User: The surface this nanobody covers takes in the target's N-terminal stretch, the edge of a nearby strand and a short helix. The target is a cyanophage protein containing the baseplate Pam3 plug gp18 domain.

Target sequence: MQTIPLQAIPNQRFSVEIAGVDWIFTLKVANQTMFCDIERDGEVLITGIRLVANTPIIPYCYLKQGINLVFLTENDALPWYEEFTKTQSLVYWSNEDGSSANKGGD

Starting nanobody: QVQLVESGGGLVQTGDSLRLSCAASGRSISDFNMGWFRQAPGKERELVAAISRSGKIKYYADFAKGRFTISRDNAKNMLYLRMSSLKPEDTAVYYCAARGSDDMQFPVEEIDYWGQGTQVTVSS

Folding the sequences together gives this model.
Amino acid sequence: MQTIPLQAIPNQRFSVEIAGVDWIFTLKVANQTMFCDIERDGEVLITGIRLVANTPIIPYCYLKQGINLVFLTENDALPWYEEFTKTQSLVYWSNEDGSSANKGGD
Amino acid sequence: QVQLVESGGGLVQTGDSLRLSCAASGRSISDFNMGWFRQAPGKERELVAAISRSGKIKYYADFAKGRFTISRDNAKNMLYLRMSSLKPEDTAVYYCAARGSDDMQFPVEEIDYWGQGTQVTVSS
Repeated sequence: MQTIPLQAIPNQRFSVEIAGVDWIFTLKVANQTMFCDIERDGEVLITGIRLVANTPIIPYCYLKQGINLVFLTENDALPWYEEFTKTQSLVYWSNEDGSSANKGGD
Repeated sequence: QVQLVESGGGLVQTGDSLRLSCAASGRSISDFNMGWFRQAPGKERELVAAISRSGKIKYYADFAKGRFTISRDNAKNMLYLRMSSLKPEDTAVYYCAARGSDDMQFPVEEIDYWGQGTQVTVSS
């Protein structure tokens, strides 16, 4: 697993290129809850999904050619932007290597 | 200790391209996740793009997506930012940044090494 950068701000949009695959994330706050939209290589995969702790974000039906992502938190705390540079992180992994959660950028 | 020196800034017109370079010395940049920040007058320093140690992960802020490309050459100890389709809003001092943490978070307060910056000015 490898970390994707986050800002500690409530609403953000950014892209991440992972081994040539282009991902676009939009994170937002509504009613004290965080949500995201996810695009992969120009295809919208998810819109308006509630962020939850320690749970793979991408539904199984979309995994055949890609990676999955998870918000890692302590004690199953809900993802919240003030913690994104502290106790909470967004990580990804590839199905092919089966790696556990990992802080390294390689 | 690591020293970072940016170059390639200058005055250009809207729609032009520039390539910024960051030369590192002291240690190999292969030990670091690297990033570019920018700071316009009266604004806070903001992350523009970041690249992992291996180069497998590249991050772009929304305003940079599709216009800017970050790359690294560990053998030459260089970090690059190619900027195209430049707009007056891109006018800022651009800083090279290195962080030796295991993750790709780039909080300004936790950056290990900063360059001195290079000015980019885009006229209308």

How do they fit together?

Reply: All structures and outcomes here are computed, not measured. With sequential numbering rather than an antibody scheme, binder Lys56, Lys58 and Tyr60 pair backbone to backbone with target Ala19, Glu17 and Ser15. Framework residues Asp62 and Lys65 form salt bridges with target Arg13 and Asp22. CDR2 also touches target Gln2, Pro5, Phe14 and Tyr92, while CDR3 reaches Thr3, Pro5, Leu6, Phe84 and Thr85.

User: Can you tell me whether E110K, in CDR3, improves affinity?

Reply: Yes, predicted affinity improves, and this candidate becomes the best design so far. Glu110 has no stable contact, whereas lysine can donate a hydrogen bond and reaches the backbone of target Thr85. Binder Ser52, Ser54 and Ile57 also pick up the target's terminal Asp106, so the gain may not be purely local.

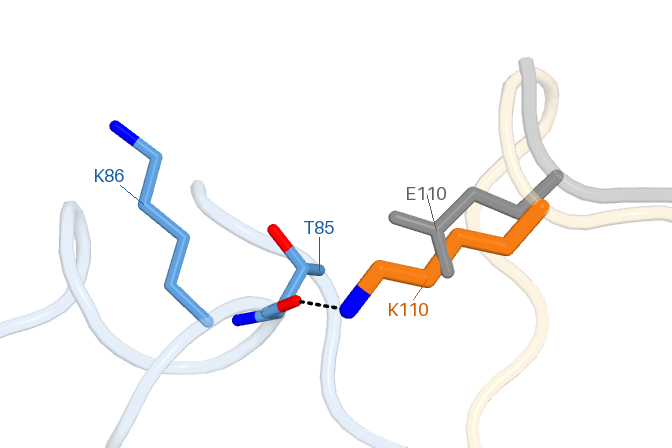
E110K beside target Thr85 and Lys86, with the old side chain gray, the new one orange and target residues blue. Here and below, any dashes link polar atoms that lie close in one sampled model; the text follows the consensus of the predictions, so the two can differ.

User: Give me a call on S54D with Y59W, both in CDR2: keep, cut or indifferent?

Reply: Keep both; predicted binding improves. Trp59 rests on target Pro5 and Phe14 as tyrosine does, and adds a hydrogen bond to the Pro5 backbone. Asp54 only grazes target Gln2, and the contacts with target Asp106 disappear. Since the substitutions come together, neither can claim the credit.

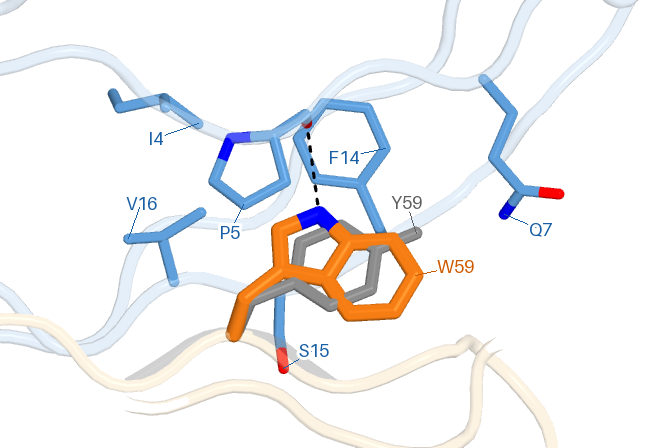
Y59W near target Pro5, Phe14 and Val16.

User: How does Q105A fare against the best design so far?

Reply: It is predicted to fare worse. In CDR3, Gln105 hydrogen-bonds to the backbone of target Leu6 and Phe84, linking the N-terminal stretch and the helix. Alanine has no amide and merely brushes target Thr3 and Pro5, which probably explains the loss. Glutamine stays.

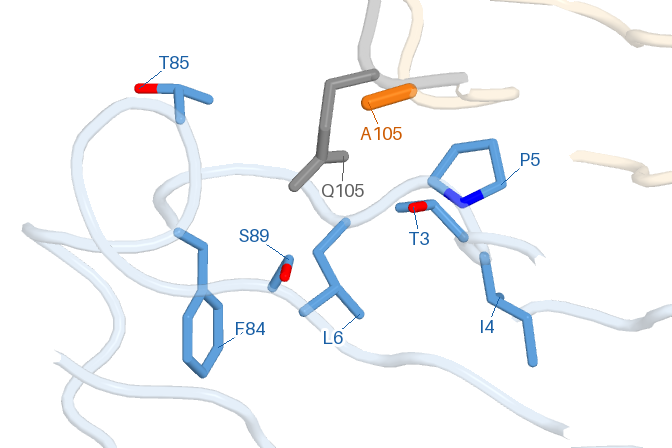
Q105A near target Pro5, Leu6 and Phe84.

User: With D54E, is binding tightened or loosened?

Reply: Seemingly neither, in the prediction. Asp54 hardly meets target Gln2, and the longer glutamate finds no lasting partner. This position appears peripheral, and aspartate stays.

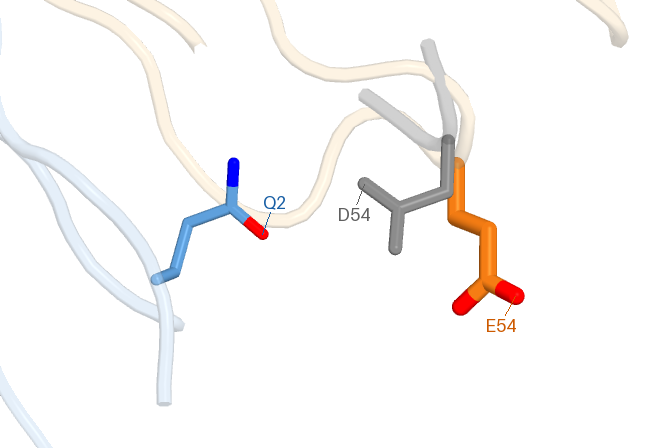
D54E beside target Gln2.

User: Does I57R improve binding, or is it a liability?

Reply: It's a large predicted liability, so isoleucine stays. Ile57, in CDR2, lies against target Gln2. Arginine keeps that contact, hydrogen-bonds to it and reaches target Tyr92. The added contacts don't explain the drop, though a bulky charged group may be costly to tuck in here.

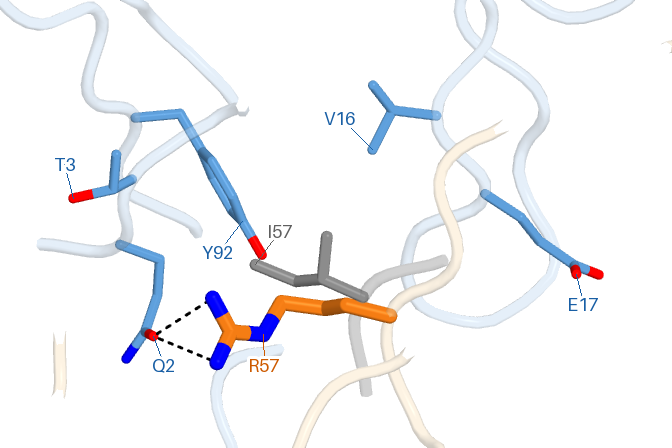
I57R near target Gln2, Val16 and Tyr92.

User: Do G55S and D103S together improve affinity?

Reply: No, predicted affinity is steady, and neither is carried forward. CDR2 position 55 stays clear of the target as glycine or serine. In CDR3, Ser103 only skims target Thr3, where aspartate packs against it, and binder Lys110 loses its bond to target Thr85. Those losses have no evident net cost.

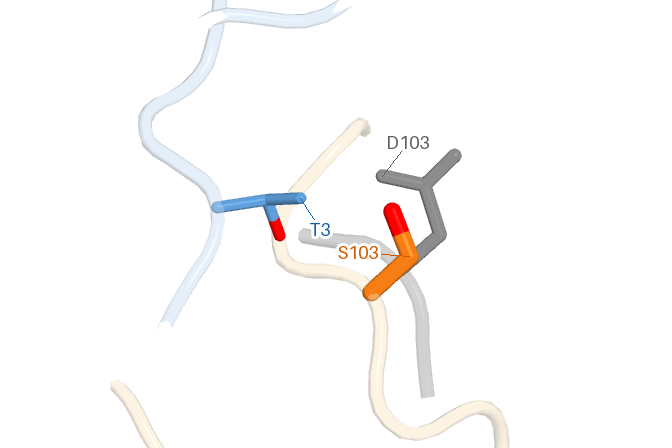
D103S beside target Thr3.

User: Keep, cut or indifferent on I57M?

Reply: Keep; modelled binding improves, making this the best design so far. Where isoleucine leans on target Gln2, methionine settles against target Ile4, Val16 and Tyr92. Its flexible, uncharged side chain plausibly fits that hydrophobic patch well.

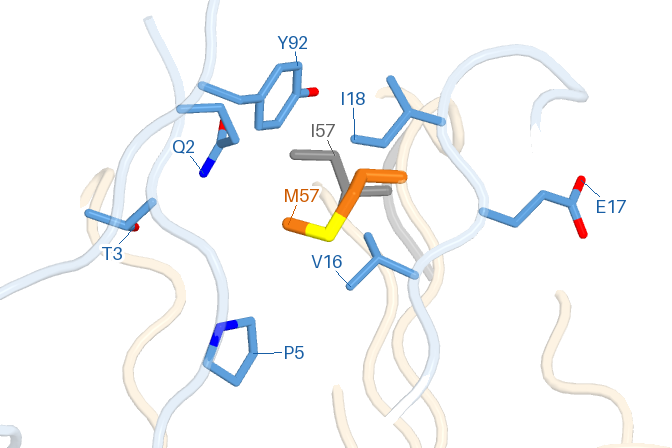
I57M near target Gln2, Val16 and Tyr92.

User: How does the W59R candidate compare?

Reply: It fares far worse in the prediction and is dropped. Trp59 lies on target Pro5 and Phe14 and bonds to the Pro5 backbone; with arginine, the binder cannot be placed reliably. Proline and phenylalanine both pack well with aromatic rings, so losing the ring is a likely cause.

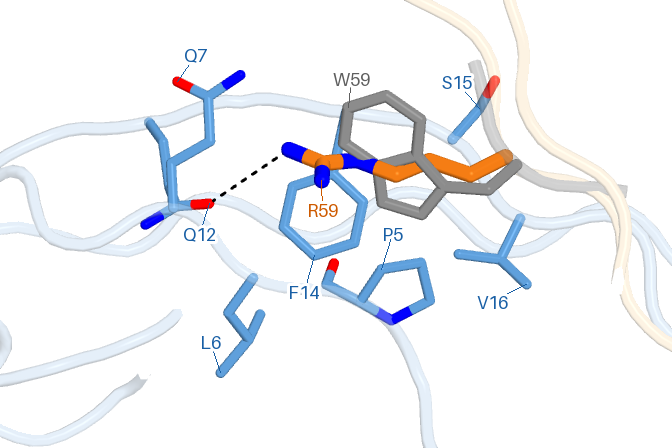
W59R near target Pro5, Gln7 and Phe14.

User: Does W59I tighten or loosen binding?

Reply: It loosens it greatly, by the look of the prediction, so tryptophan stays. Again no trustworthy arrangement emerges. Isoleucine is hydrophobic but offers no flat face to target Pro5 and Phe14, suggesting that greasiness alone is insufficient.

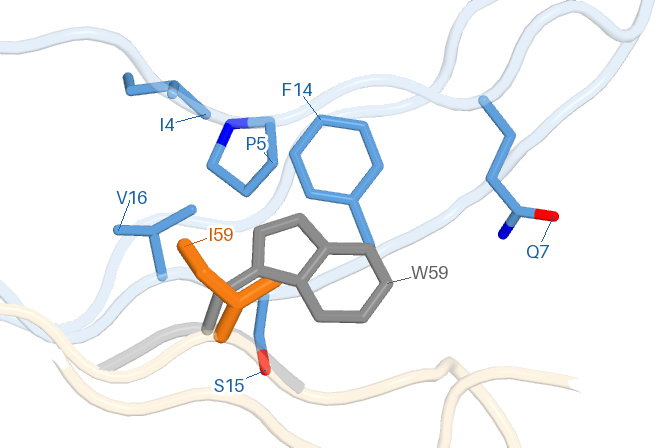
W59I near target Ile4, Pro5 and Phe14.

User: Is W59Y combined with Q105A an improvement or a liability?

Reply: A predicted liability, and the pair is discarded. Tyr59 still covers target Pro5 and Phe14 but lacks the backbone hydrogen bond. Ala105 gives up the bonds to target Leu6 and Phe84. Q105A also hurts alone, so it could account for the decline, but this candidate cannot separate the two.

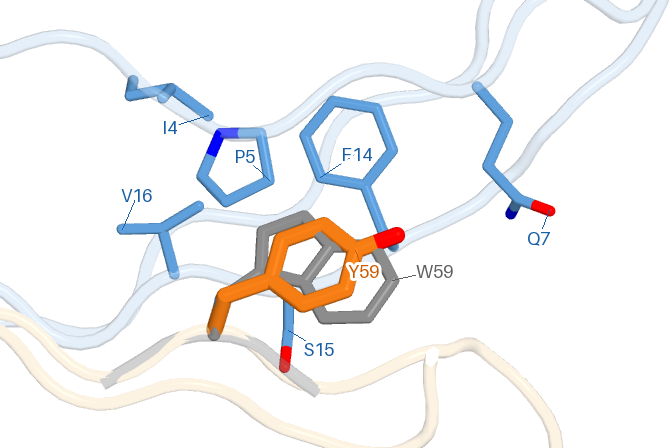
W59Y near target Pro5, Phe14 and Val16.

User: Tell me whether D102Y, in CDR3, improves affinity.

Reply: No, computed affinity holds level. Asp102 hydrogen-bonds to target Gln2 through its own backbone, while tyrosine makes only glancing contact there. The ring finds nothing substantial to pack against, and aspartate stays.

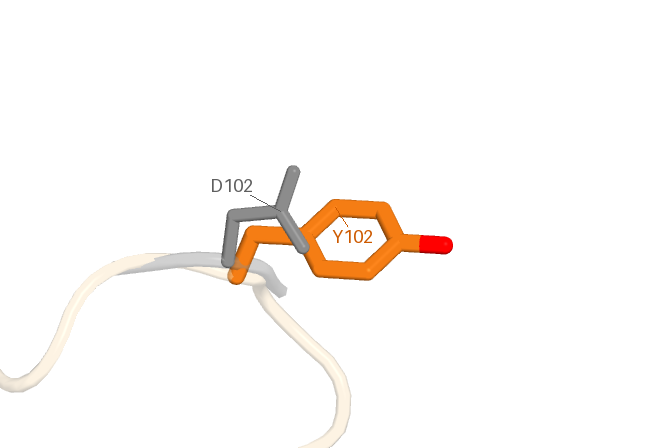
D102Y, with no target residue close enough to be drawn.

User: What's your call on M57T?

Reply: Indifferent; predicted binding is flat, and methionine stays. Threonine gives up target Ile4 and Val16, but touches target Gln2 and Tyr92 and hydrogen-bonds to the latter. That bond may offset the lost packing, so a small, neutral polar residue also appears to suit this site.

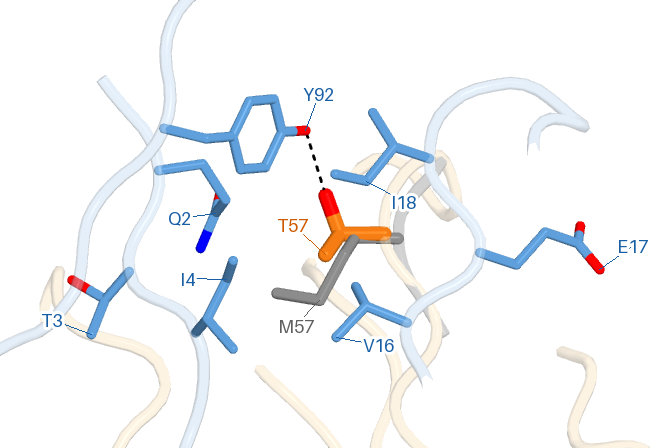
M57T near target Gln2, Ile4, Val16 and Tyr92.

User: How does M104L fare?

Reply: Worse, as modelled, so it is set aside. Both side chains at this CDR3 position pack against target Thr3 and Pro5, so the contacts leave the result unexplained. Branched leucine may follow that surface less closely than methionine.

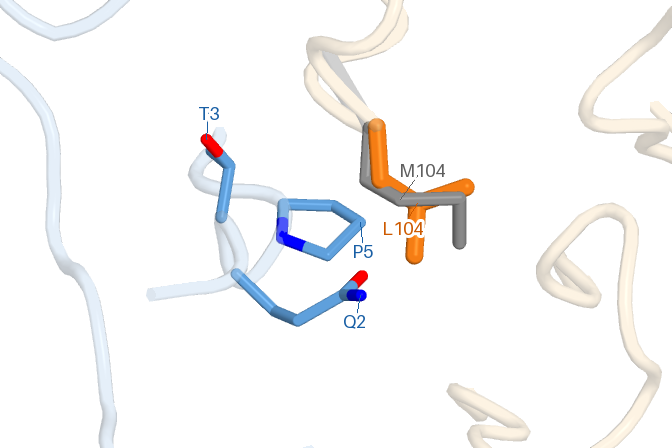
M104L near target Gln2, Thr3 and Pro5.

User: With D103I, is binding tighter or looser?

Reply: Apparently neither, by the prediction. Isoleucine keeps the packing on target Thr3 but loses the hydrogen bond aspartate makes to it here. Binder Gln105 and Phe106 gain contact with target Pro5, perhaps compensating. Aspartate stays, though its charge seems dispensable.

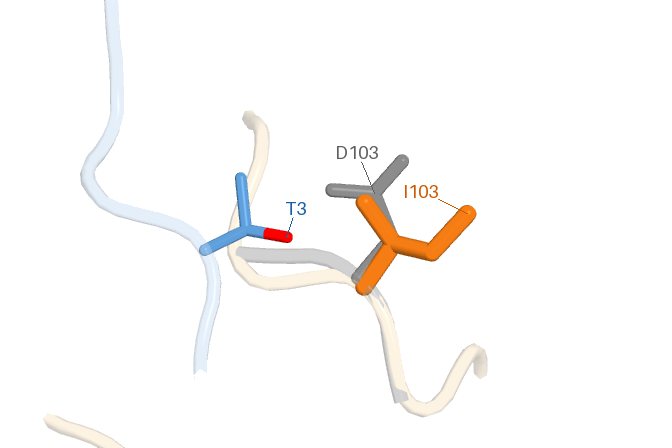
D103I beside target Thr3.

User: Does P107F help binding, or is it a liability?

Reply: It improves predicted binding and is carried forward. In CDR3, Pro107 touches only target Thr85, while phenylalanine spreads across target Leu6, Gln7, Phe84 and Thr85. Binder Gln105 loses its bond to the Phe84 backbone, but the broader packing seems to outweigh that.

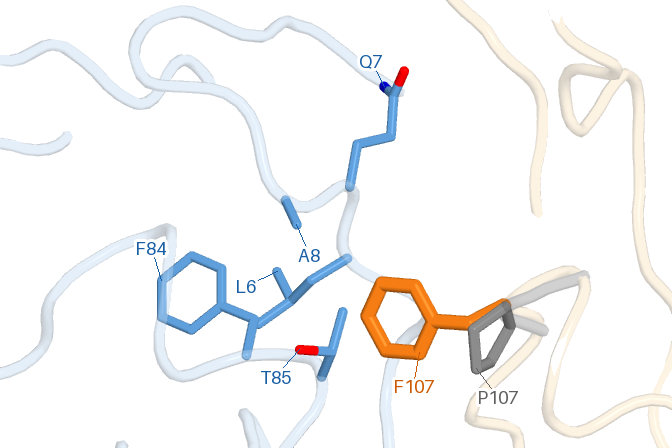
P107F near target Leu6, Gln7, Phe84 and Thr85.

User: Does W59Y alone improve affinity?

Reply: No, expected affinity is about the same, and tryptophan stays. Tyrosine preserves the packing on target Pro5 and Phe14 without the backbone hydrogen bond, so the ring seems to matter more than the bond. This also points toward Q105A in the earlier pairing, although the surrounding design now differs.

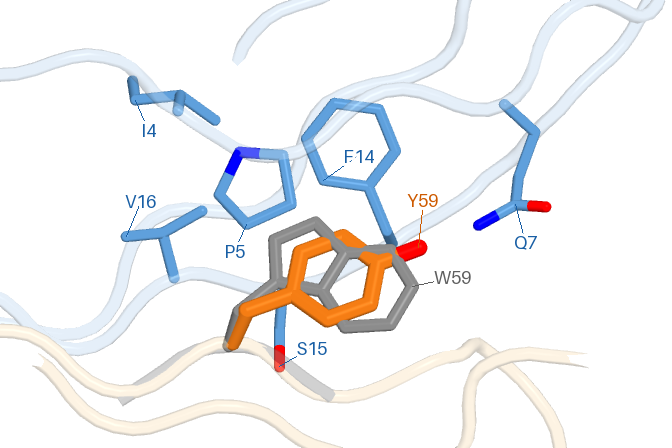
W59Y near target Ile4, Pro5 and Phe14.

User: Keep, cut or indifferent for W59V?

Reply: Cut; predicted binding worsens sharply. Tryptophan's contacts with target Pro5 and Phe14 give way to a complex too uncertain to interpret. Small, branched valine presumably cannot cover that patch, consistent with a need for an aromatic ring.

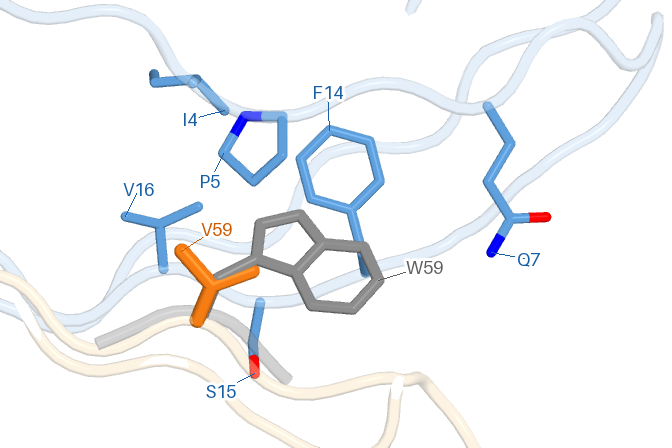
W59V near target Pro5, Phe14 and Val16.

User: How does K58R compare with the best design so far?

Reply: It is predicted to fare about equally, so lysine stays. Both residues at this CDR2 position pack on target Glu17 and pair with its backbone. Arginine adds a salt bridge to it, but such pairs often contribute little when water competes for the charges.

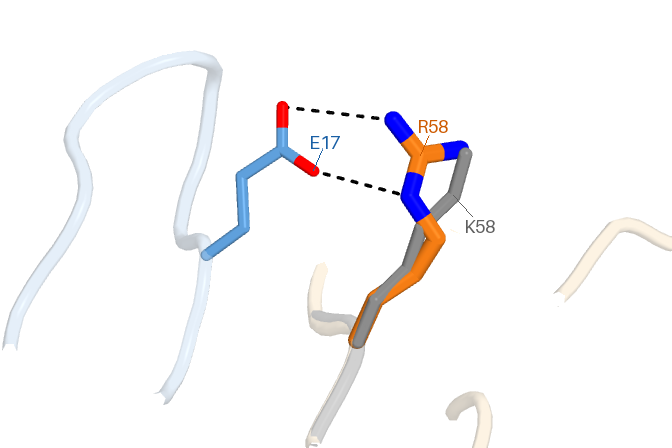
K58R beside target Glu17.

User: Which design comes out best overall?

Reply: The one carrying S54D, I57M, Y59W, P107F and E110K. Its interface is modelled with confidence, and it is predicted to bind far better than the starting nanobody.

Final sequence: QVQLVESGGGLVQTGDSLRLSCAASGRSISDFNMGWFRQAPGKERELVAAISRDGKMKWYADFAKGRFTISRDNAKNMLYLRMSSLKPEDTAVYYCAARGSDDMQFFVEKIDYWGQGTQVTVSS

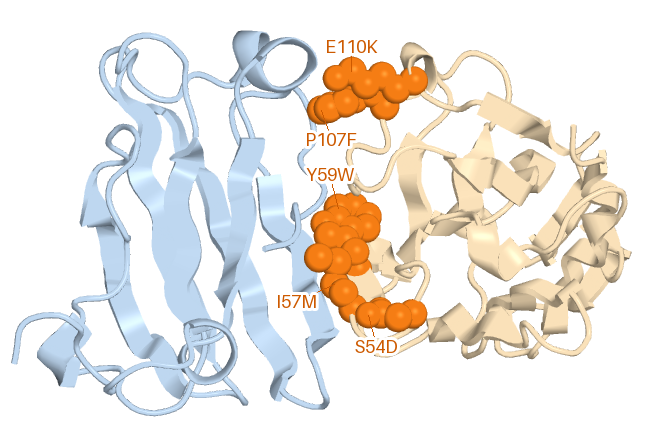
The whole final complex, with the target pale blue, the binder pale orange and side chains that differ from the start as orange spheres.

User: What does this target want from a binder?

Reply: The predictions favor a binder that pairs its backbone along the target's strand from Arg13 to Ala19, with Asp62 and Lys65 supplying salt bridges, though neither of those is varied here. The clearest preference is for an aromatic ring, tryptophan or tyrosine, at binder position 59 over target Pro5 and Phe14.

They also favor methionine or threonine at binder position 57 beside target Tyr92, methionine at 104 against target Thr3 and Pro5, phenylalanine at 107 between target Leu6 and the helix, and lysine at 110 near target Thr85. Glutamine beats alanine at 105, although it makes no steady contact in the final model. Binder positions 54, 55, 58, 102 and 103 tolerate the alternatives tried, without predicted gain.

The choices to avoid are leucine at 104, alanine at 105 and, above all, arginine at 57 or a non-aromatic side chain at 59.